A binder for this site on a retrotransposon protein from Cucumis melo var. makuwa faced a mixed chemical problem. Tryptophans and phenylalanines lay beside acidic residues on a surface of helices and loops. Covering aromatic rings is generally favorable, but covering a carboxylate strips away its water, a cost that polar partners must repay.

Target sequence: MKLKGKMDETEPMTETNGTVTDRSKYKKLEMPMFLGENPESWVYRAEHFFEINNLPESEKVKVAVVSFGQDEVDWYRWSHNRKKVESWEDLKSRMFEFFQTRDKRV

Starting nanobody (VHH): DVQLVESGGGVVQPGGSLRLSCVASGYISSFFVIGWYRQAPGKEREKVAHIFRNGGIIYADSAKGRFTISRDESKNTVYLQMNSLRPEDTAAYYCRAARFFSRDDYWGQGTLVTVSS

Folding the sequences together gives this model.
């Protein structure tokens, strides 16, 4: 009698096809730390992270700031205190305005 | 190859004032942030005041209203004007500068401020 046990196993966990070891994919997609360099490149990676993790709009700024270096967090504090950051698009715009020109210093 | 040299520390009575200077060997406009930290004996080093390249300023809560950071790019100097000094302001004060695109932090040697009656 070999048959019935299989049906039990088809429930949730039997799909060891849970090669949905997609977890390993997610681990490979950690947010890079923002250290003030190449904000366009960093934003591209951050937005990719947001999409893969289905991050809601209300969490994007929080997650981004957690990934800032200490001086960049201080910049965020200063910027936010002058005018509240209302959205991810707002934060991106401020980041481009402040950090984009760093390569031109001499 | 950037050097930061602090000066202006000393001994003052409570309520007194001191002005610290930090002279940089390079152009201060090239730093993302420059400013002051302090460390009292037995305590962690803490931020006091920072000025960003765009002129934005942040003060620690303990410094707000009493300390003023400013810079003079023509002299490659950042100042910390300290008014209404208190005994708890006693510390070694360090100038720090940081650049983008590098993990290079530059620190001065420190200047001692002692506030005692």
């Amino acid at each position: 009698m070999k048959l019935k046990g299989k049906m039990d196993e088809t429930e949730p966990m039997t799909e060891t096809n849970g090669t949905v070891t997609d977890r390993s994919k997610y681990k490979k997609l950690e947010m890079p730390m923002f250290l003030g360099e190449n904000p366009e490149s960093w934003v591209y990676r951050a937005e990719h992270f947001f999409e893969i993790n289905n991050l809601p709009e209300s969490e994007k700024v929080k997650v981004a700031v957690v990934s800032f270096g200490q001086d960049e967090v201080d910049w965020y504090r200063w910027s936010h205190n002058r005018k509240k950051v209302e959205s991810w698009e707002d934060l991106k715009s401020r980041m481009f305005e402040f950090f984009q020109t760093r390569d031109k210093r001499v | 190859d950037v050097q930061l040299v602090e000066s202006g520390g000393g001994v003052v009575q409570p309520g007194g004032s001191l002005r610290l200077s930090c002279v940089a060997s390079g152009y201060i406009s090239s730093f993302f942030v420059i400013g002051w930290y302090r460390q009292a004996p037995g305590k962690e080093r803490e931020k006091v005041a920072h000025i960003f390249r765009n002129g934005g300023i942040i003060y620690a809560d303990s410094a707000k209203g009493r300390f003023t950071i400013s810079r003079d790019e023509s002299k490659n100097t950042v100042y910390l004007q300290m008014n209404s000094l208190r005994p708890e302001d006693t510390a070694a004060y360090y100038c720090r500068a940081a650049r983008f695109f590098s993990r290079d932090d530059y620190w001065g040697q420190g200047t001692l401020v002692t506030v005692s009656s």

All structures and binding outcomes described here came from computer prediction, not experiment. Residues are numbered sequentially along each chain, without an antibody numbering scheme. Every change was made in the binder, and each mutant was compared with the parent sequence, meaning the best design up to that point.

In the starting model, the binder's Phe32 (CDR1), Phe52 (CDR2) and Phe100 (CDR3) lay against the target's aromatic residues. Binder Lys47 and Arg96 formed salt bridges with target Asp74 and Asp71, respectively.

## Mutant 1: CDR2 and CDR3

F52L with R103F was predicted to be harmful. Binder Phe52 had rested against target Asp74, Trp75, Trp78 and Phe98, while binder Arg103 only grazed target Leu35. The mutant could not be placed reliably. Leucine may have filled the aromatic patch less well than a flat ring, although the two changes were not separated.

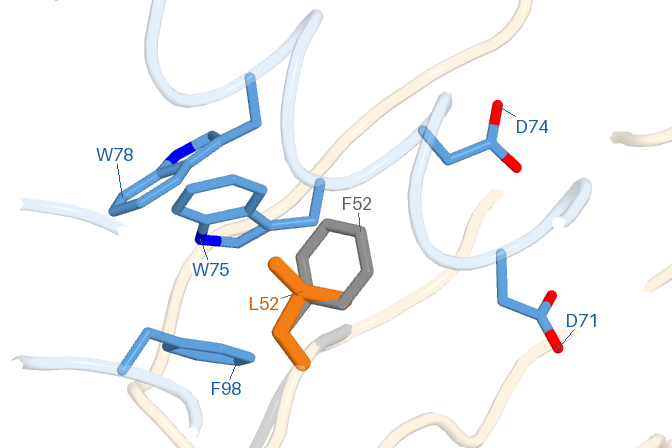
F52L overlaid on the parent's pose near target Asp74, Trp75, Trp78 and Phe98, with the old side chain gray, the new one orange and target residues blue. Here and below, any dashes link polar atoms that lie close in one sampled model; the text goes by what most predictions agree on, which may be fewer bonds.

## Mutant 2: position 32

F32W left predicted affinity about the same. Phenylalanine at this CDR1 position had touched target Asp71, Phe98 and Phe99, and tryptophan kept those neighbors while reaching Glu72. The larger ring fitted without a clear advantage, and the parent sequence was retained.

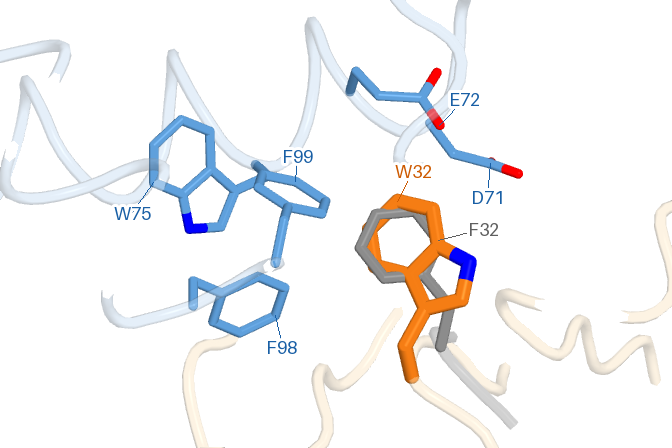
F32W beside target Asp71, Glu72, Trp75, Phe98 and Phe99.

## Mutant 3: CDR1 and CDR2

Computed binding went down with S30Q, R53D and N54M. Binder Ser30 had brushed target Arg105, binder Arg53 had sat near that same positive charge, and binder Asn54 had touched target Phe98. Aspartate at 53 might have relieved the repulsion, yet no dependable binding position emerged, and the contacts did not reveal which change was responsible.

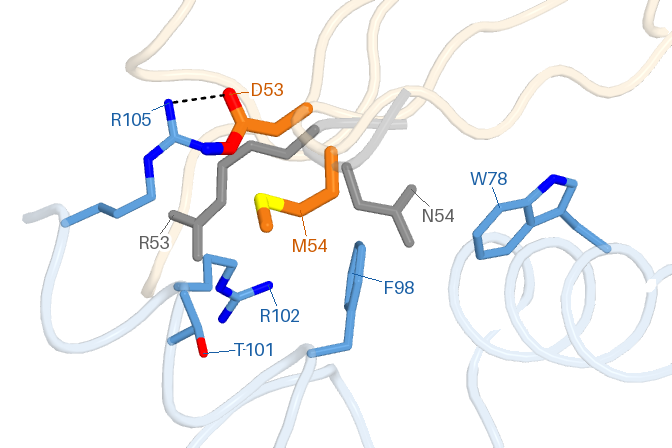
R53D and N54M near target Trp78, Phe98 and Arg105.

## Mutant 4: position 30

S30R increased predicted affinity. Where serine had scarcely reached target Arg105, the long, positive arginine formed a salt bridge with target Asp103, a plausible source of the gain. The binder also shifted: its Phe32 met target Trp75, while its Phe52 and Phe101 left target Trp78 and Glu37, respectively. This mutant became the parent sequence.

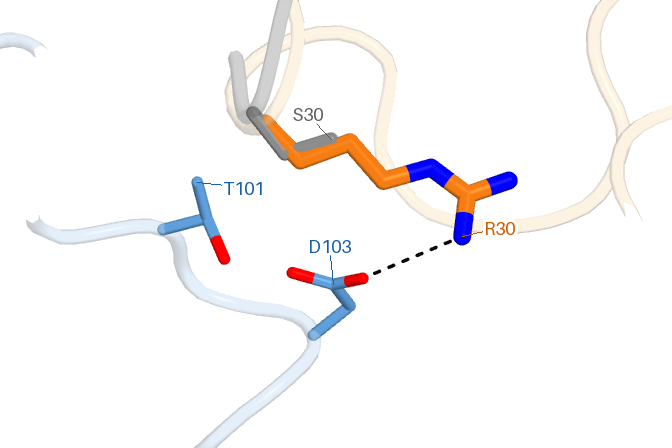
S30R near target Thr101 and Asp103, with the previous binder overlaid on the new pose.

## Mutant 5: positions 30, 54 and 101

The combination of R30S, N54D and F101G was predicted to be harmful, and its placement was uncertain. Reverting position 30 removed the bridge to target Asp103, and position 54 gained a charge where it had touched target Trp78 and Phe98. Binder Phe101 had contacted target Phe34, Phe68 and Glu72, with a backbone hydrogen bond to the last, and its ring was now gone. Any of these could have contributed.

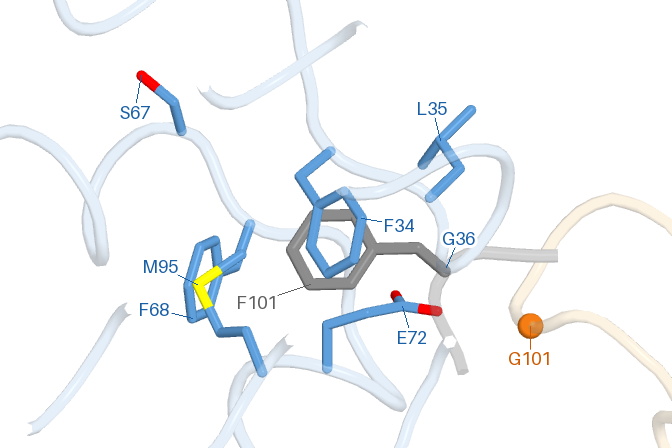
F101G near target Phe34, Phe68 and Glu72.

## Mutant 6: positions 29, 52 and 56

With S29G, F52A and G56L, computed binding went down sharply. Binder Ser29 had made no lasting contact and Gly56 had only skimmed target Trp78, whereas Phe52 had covered target Asp74 and Trp75. No reliable complex was found. Cutting that ring back to a methyl group was a likely cause, though replacing Gly56 could also have strained CDR2.

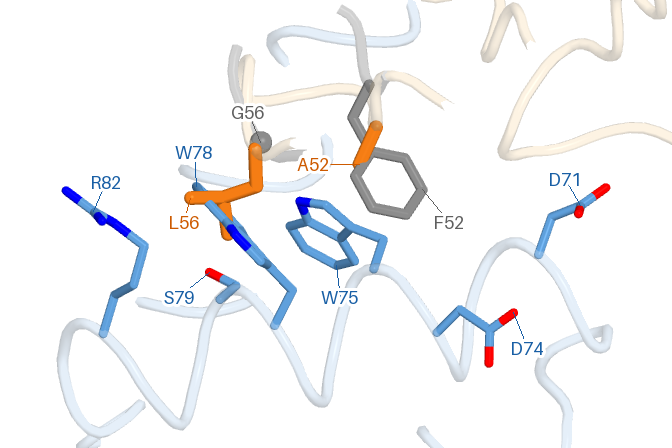
F52A and G56L overlaid on the parent's pose near target Asp74, Trp75 and Trp78.

## Mutant 7: two CDR1 positions

Predicted affinity decreased with S29E and F32V. Position 29 stayed clear of the target. Binder Phe32 had spanned target Asp71, Glu72, Trp75 and Phe98, but valine hardly reached even Phe98. The binder moved, gaining contacts through its Phe52 and Phe101 while losing others through Val33 and Phe100. Valine was probably too short to span this surface.

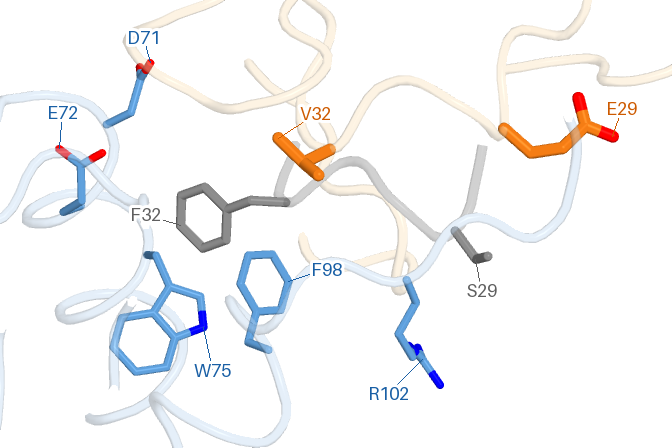
F32V and S29E with target Asp71, Glu72, Trp75 and Phe98.

## Mutant 8: two CDR2 positions

F52Y together with I57R was predicted to be very harmful. Binder Phe52 had lain against target Asp74 and Trp75, with Ile57 at the fringe of target Trp78. The mutant added a hydroxyl and a positive charge near these rings and had no convincing docked position. Either addition might have been unwelcome.

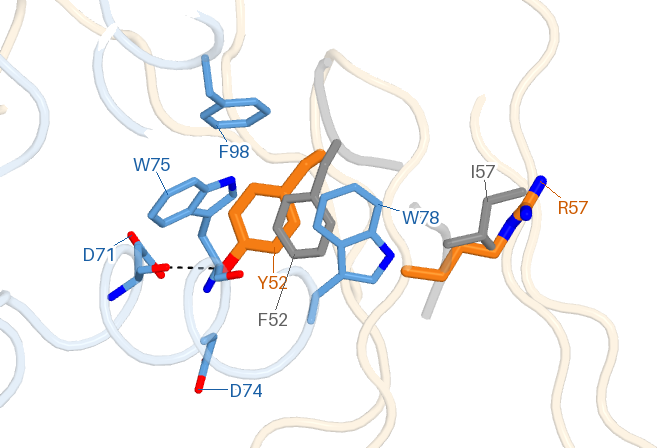
F52Y and I57R near target Asp74, Trp75 and Trp78.

## Mutant 9: positions 30, 52 and 99

R30Q, F52E and R99Q brought a large decrease in predicted affinity, leaving the arrangement of the complex unresolved. Glutamine could not replace the salt bridge from binder Arg30 to target Asp103, and binder Arg99 had been only marginally in touch with target Glu72. Glutamate at 52 put an acid where a ring had met target Asp74 and Trp75, so charge repulsion may have compounded the lost packing.

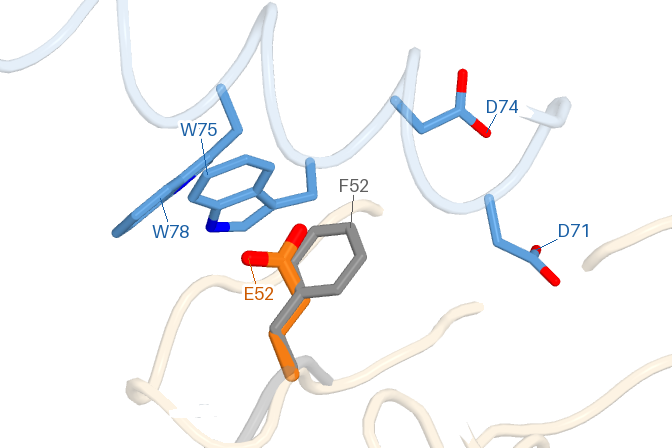
F52E overlaid on the parent's pose near target Asp71, Asp74, Trp75 and Trp78.

## Mutant 10: positions 29 and 102

Computed binding went down steeply for S29Q with S102F. Binder Ser29 had no steady partner, and Ser102 in CDR3 only brushed target Glu72. These sparse contacts did not explain why the mutant lacked a credible pose, although a bulky ring might have crowded the loop.

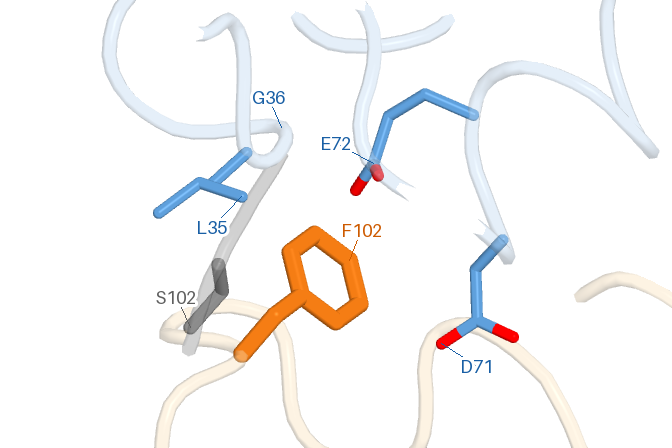
S102F near target Leu35, Gly36, Asp71 and Glu72.

## Mutant 11: positions 58 and 101

I58T with F101G was predicted to be helpful. Threonine kept the isoleucine's contacts with target Asp74 and Trp78 and added a hydrogen bond to Asp74. Glycine gave up the phenylalanine's hold on target Phe34, Phe68 and Glu72, only skimming Leu35, Gly36 and Glu72.

The binder shifted, so that its His50 also hydrogen-bonded to target Asp74. Its Lys47 settled against Asp74 but approached the like-charged target Arg77, and its Phe32 left target Trp75. Better pairing of Asp74 may have outweighed the losses, though neither change was tested alone. Both entered the parent sequence.

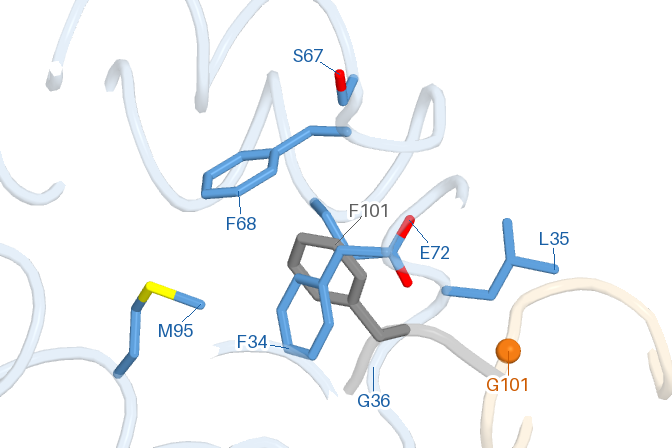
F101G with target Phe34, Leu35, Gly36, Phe68 and Glu72.

## Mutant 12: positions 54 and 58

Introducing N54E and T58D greatly decreased predicted affinity. Binder Asn54 had touched target Phe98, and Thr58 had hydrogen-bonded to target Asp74 beside Trp78. The mutant could not be docked with any certainty. Replacing a hydrogen-bond donor with a carboxylate probably repelled Asp74, and the acid at 54 may have added to the penalty.

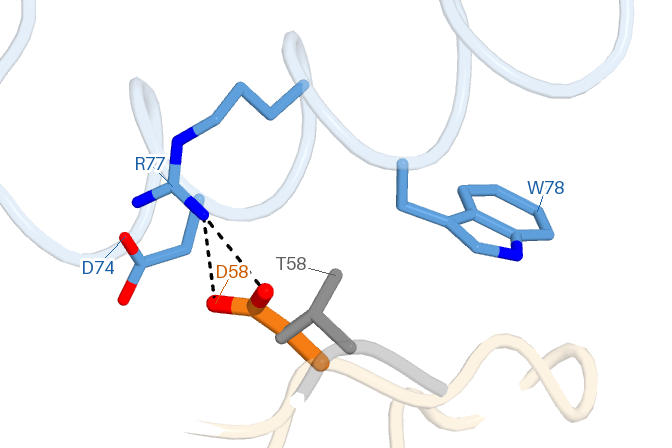
T58D near target Asp74, Arg77 and Trp78.

## Mutant 13: all three CDRs

F32W, H50R and G101H were together predicted to be strongly harmful. Yet the contacts looked richer. Position 32 extended from target Phe99 to Asp71, Glu72 and Phe98. Binder Arg50 replaced the histidine's hydrogen bond with salt bridges to target Asp71 and Asp74, and binder His101 hydrogen-bonded to target Thr101. These contacts did not account for the result, a reminder that added interactions can carry unseen costs in crowding or desolvation.

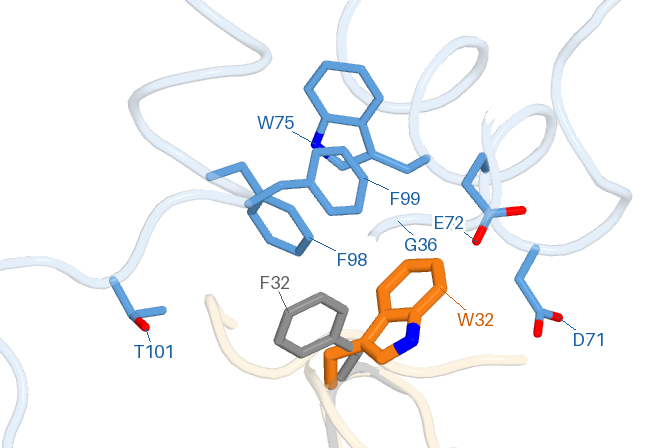
F32W among target Asp71, Glu72, Phe98, Phe99 and Thr101.

## Mutant 14: positions 32, 57 and 104

Computed binding went up substantially with F32W, I57T and D104P. Binder Phe32 had touched only target Phe99, whereas tryptophan also covered Asp71, Glu72, Trp75 and Phe98. Binder Phe52 regained target Trp78. Position 57 still only grazed Trp78, and position 104 remained out of contact, although proline may have stiffened CDR3.

The tryptophan made the most visible difference, but it had been neutral alone in mutant 2 and part of a predicted loss in mutant 13, so any benefit apparently depended on context. All three changes were carried into the parent sequence.

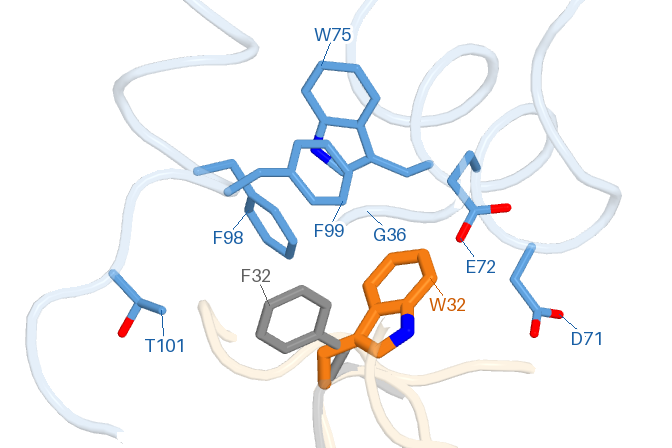
F32W among target Asp71, Glu72, Trp75, Phe98 and Phe99.

## Mutant 15: positions 32, 58 and 100

W32Y, T58I and F100M decreased predicted affinity. Binder Tyr32 hydrogen-bonded to target Glu72 but no longer reached Trp75. Binder Ile58 touched target Asp74, Arg77 and Trp78 without the threonine's hydrogen bond, and Met100 kept target Gly36 and Phe99 but lost Glu37. Binder Phe52 also slipped off target Trp78. Several modest losses may have added up.

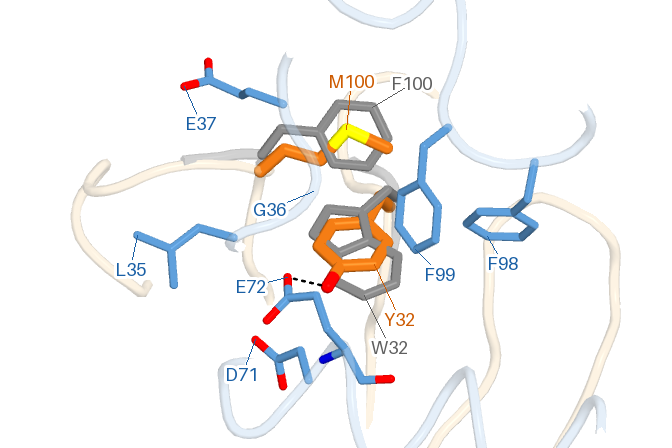
W32Y and F100M near target Gly36, Glu37, Glu72, Phe98 and Phe99.

## Mutant 16: position 52

F52Y alone was predicted to be severely harmful. The phenylalanine had nestled among target Asp74, Trp75, Trp78 and Phe98, and adding just a hydroxyl left no trustworthy pose. This suggested a snug site with no room or partner for a polar tip, consistent with the earlier mutants that replaced Phe52.

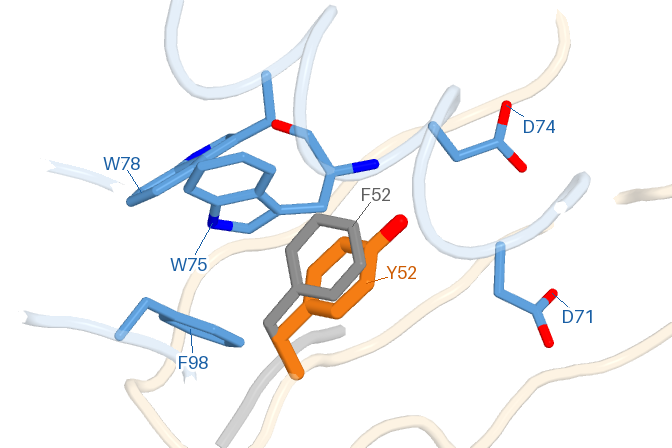
F52Y near target Asp74, Trp75, Trp78 and Phe98.

## Mutant 17: position 58

With T58Y, computed binding went down a long way. Threonine had hydrogen-bonded to target Asp74 and touched Trp78, but tyrosine made no stable contact. Binder His50 stayed against Asp74 without its hydrogen bond, and binder Asp105 came near the like-charged target Asp71. A new contact between binder Asn54 and target Trp78 did not compensate. Tyrosine was probably too long to place its hydroxyl where threonine had.

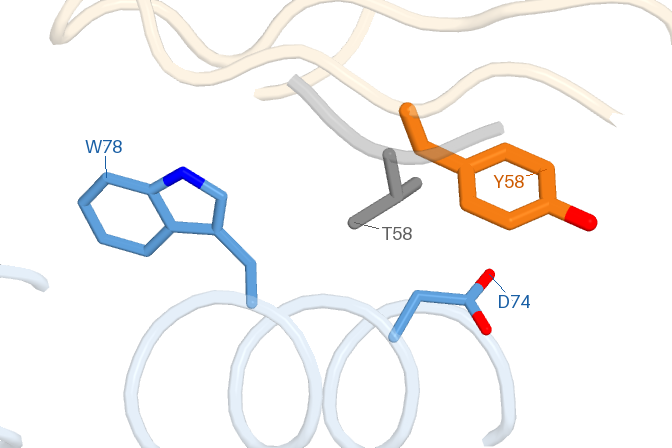
T58Y with target Asp74 and Trp78.

## Mutant 18: position 32

Predicted affinity decreased with W32I. Tryptophan had covered target Asp71, Glu72, Trp75, Phe98 and Phe99, while isoleucine only brushed Glu72, Phe98 and Phe99. Binder Asn54 picked up target Trp78, without making up the difference. As with valine earlier, a branched aliphatic side chain seemed unable to stand in for a broad ring.

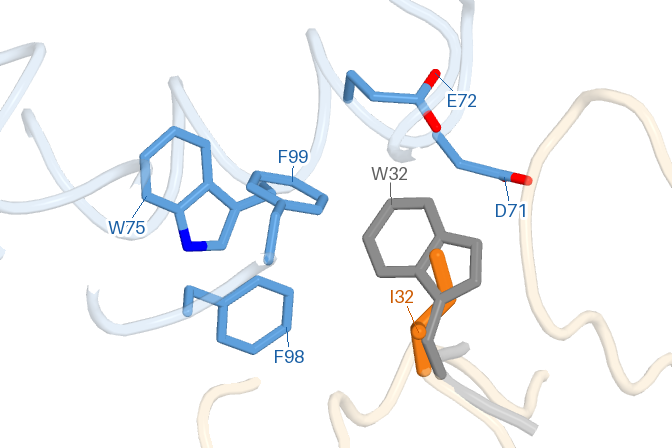
W32I beside target Asp71, Glu72, Trp75, Phe98 and Phe99.

## What the predictions favored

The best design was mutant 14, carrying S30R, F32W, I57T, I58T, F101G and D104P. Its interface was modelled with confidence, and its predicted binding was far better than that of the starting nanobody.

Final sequence: DVQLVESGGGVVQPGGSLRLSCVASGYISRFWVIGWYRQAPGKEREKVAHIFRNGGTTYADSAKGRFTISRDESKNTVYLQMNSLRPEDTAAYYCRAARFGSRPDYWGQGTLVTVSS

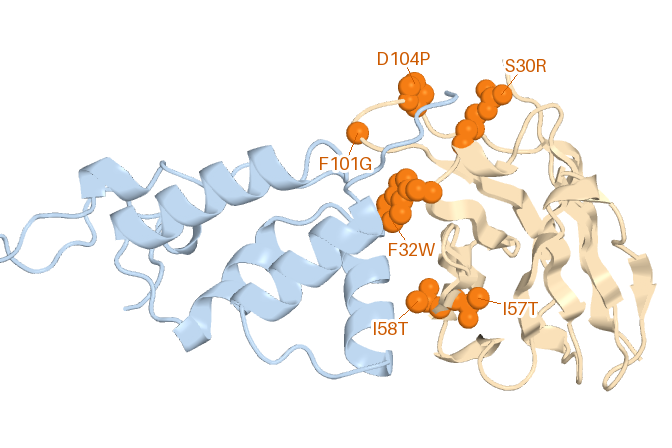
The whole final complex, with the target pale blue, the binder pale orange and side chains that differ from the start as orange spheres.

The predictions favored two binder rings over the target's aromatic patch of Trp75, Trp78, Phe98 and Phe99: phenylalanine at 52 and a broad aromatic at 32, with tryptophan in the best design. Binder Phe100 extended this coverage to target Gly36 and Glu37, while Gly101 made a backbone hydrogen bond with target Leu35.

Around those rings, the favored design gave the target's acids polar partners. Binder Arg96 paired with target Asp71, and binder Lys47, His50 and the small hydroxyl-bearing Thr58 converged on target Asp74. Arginine at 30 was predicted to help when introduced, although its bridge to target Asp103 was not among the final contacts.

The predictions argued most directly against tyrosine at 52 or 58 and a smaller aliphatic residue at 32. On the weaker evidence of combined changes, they also disfavored other replacements of Phe52, acids at 54 or 58, and arginine at 50.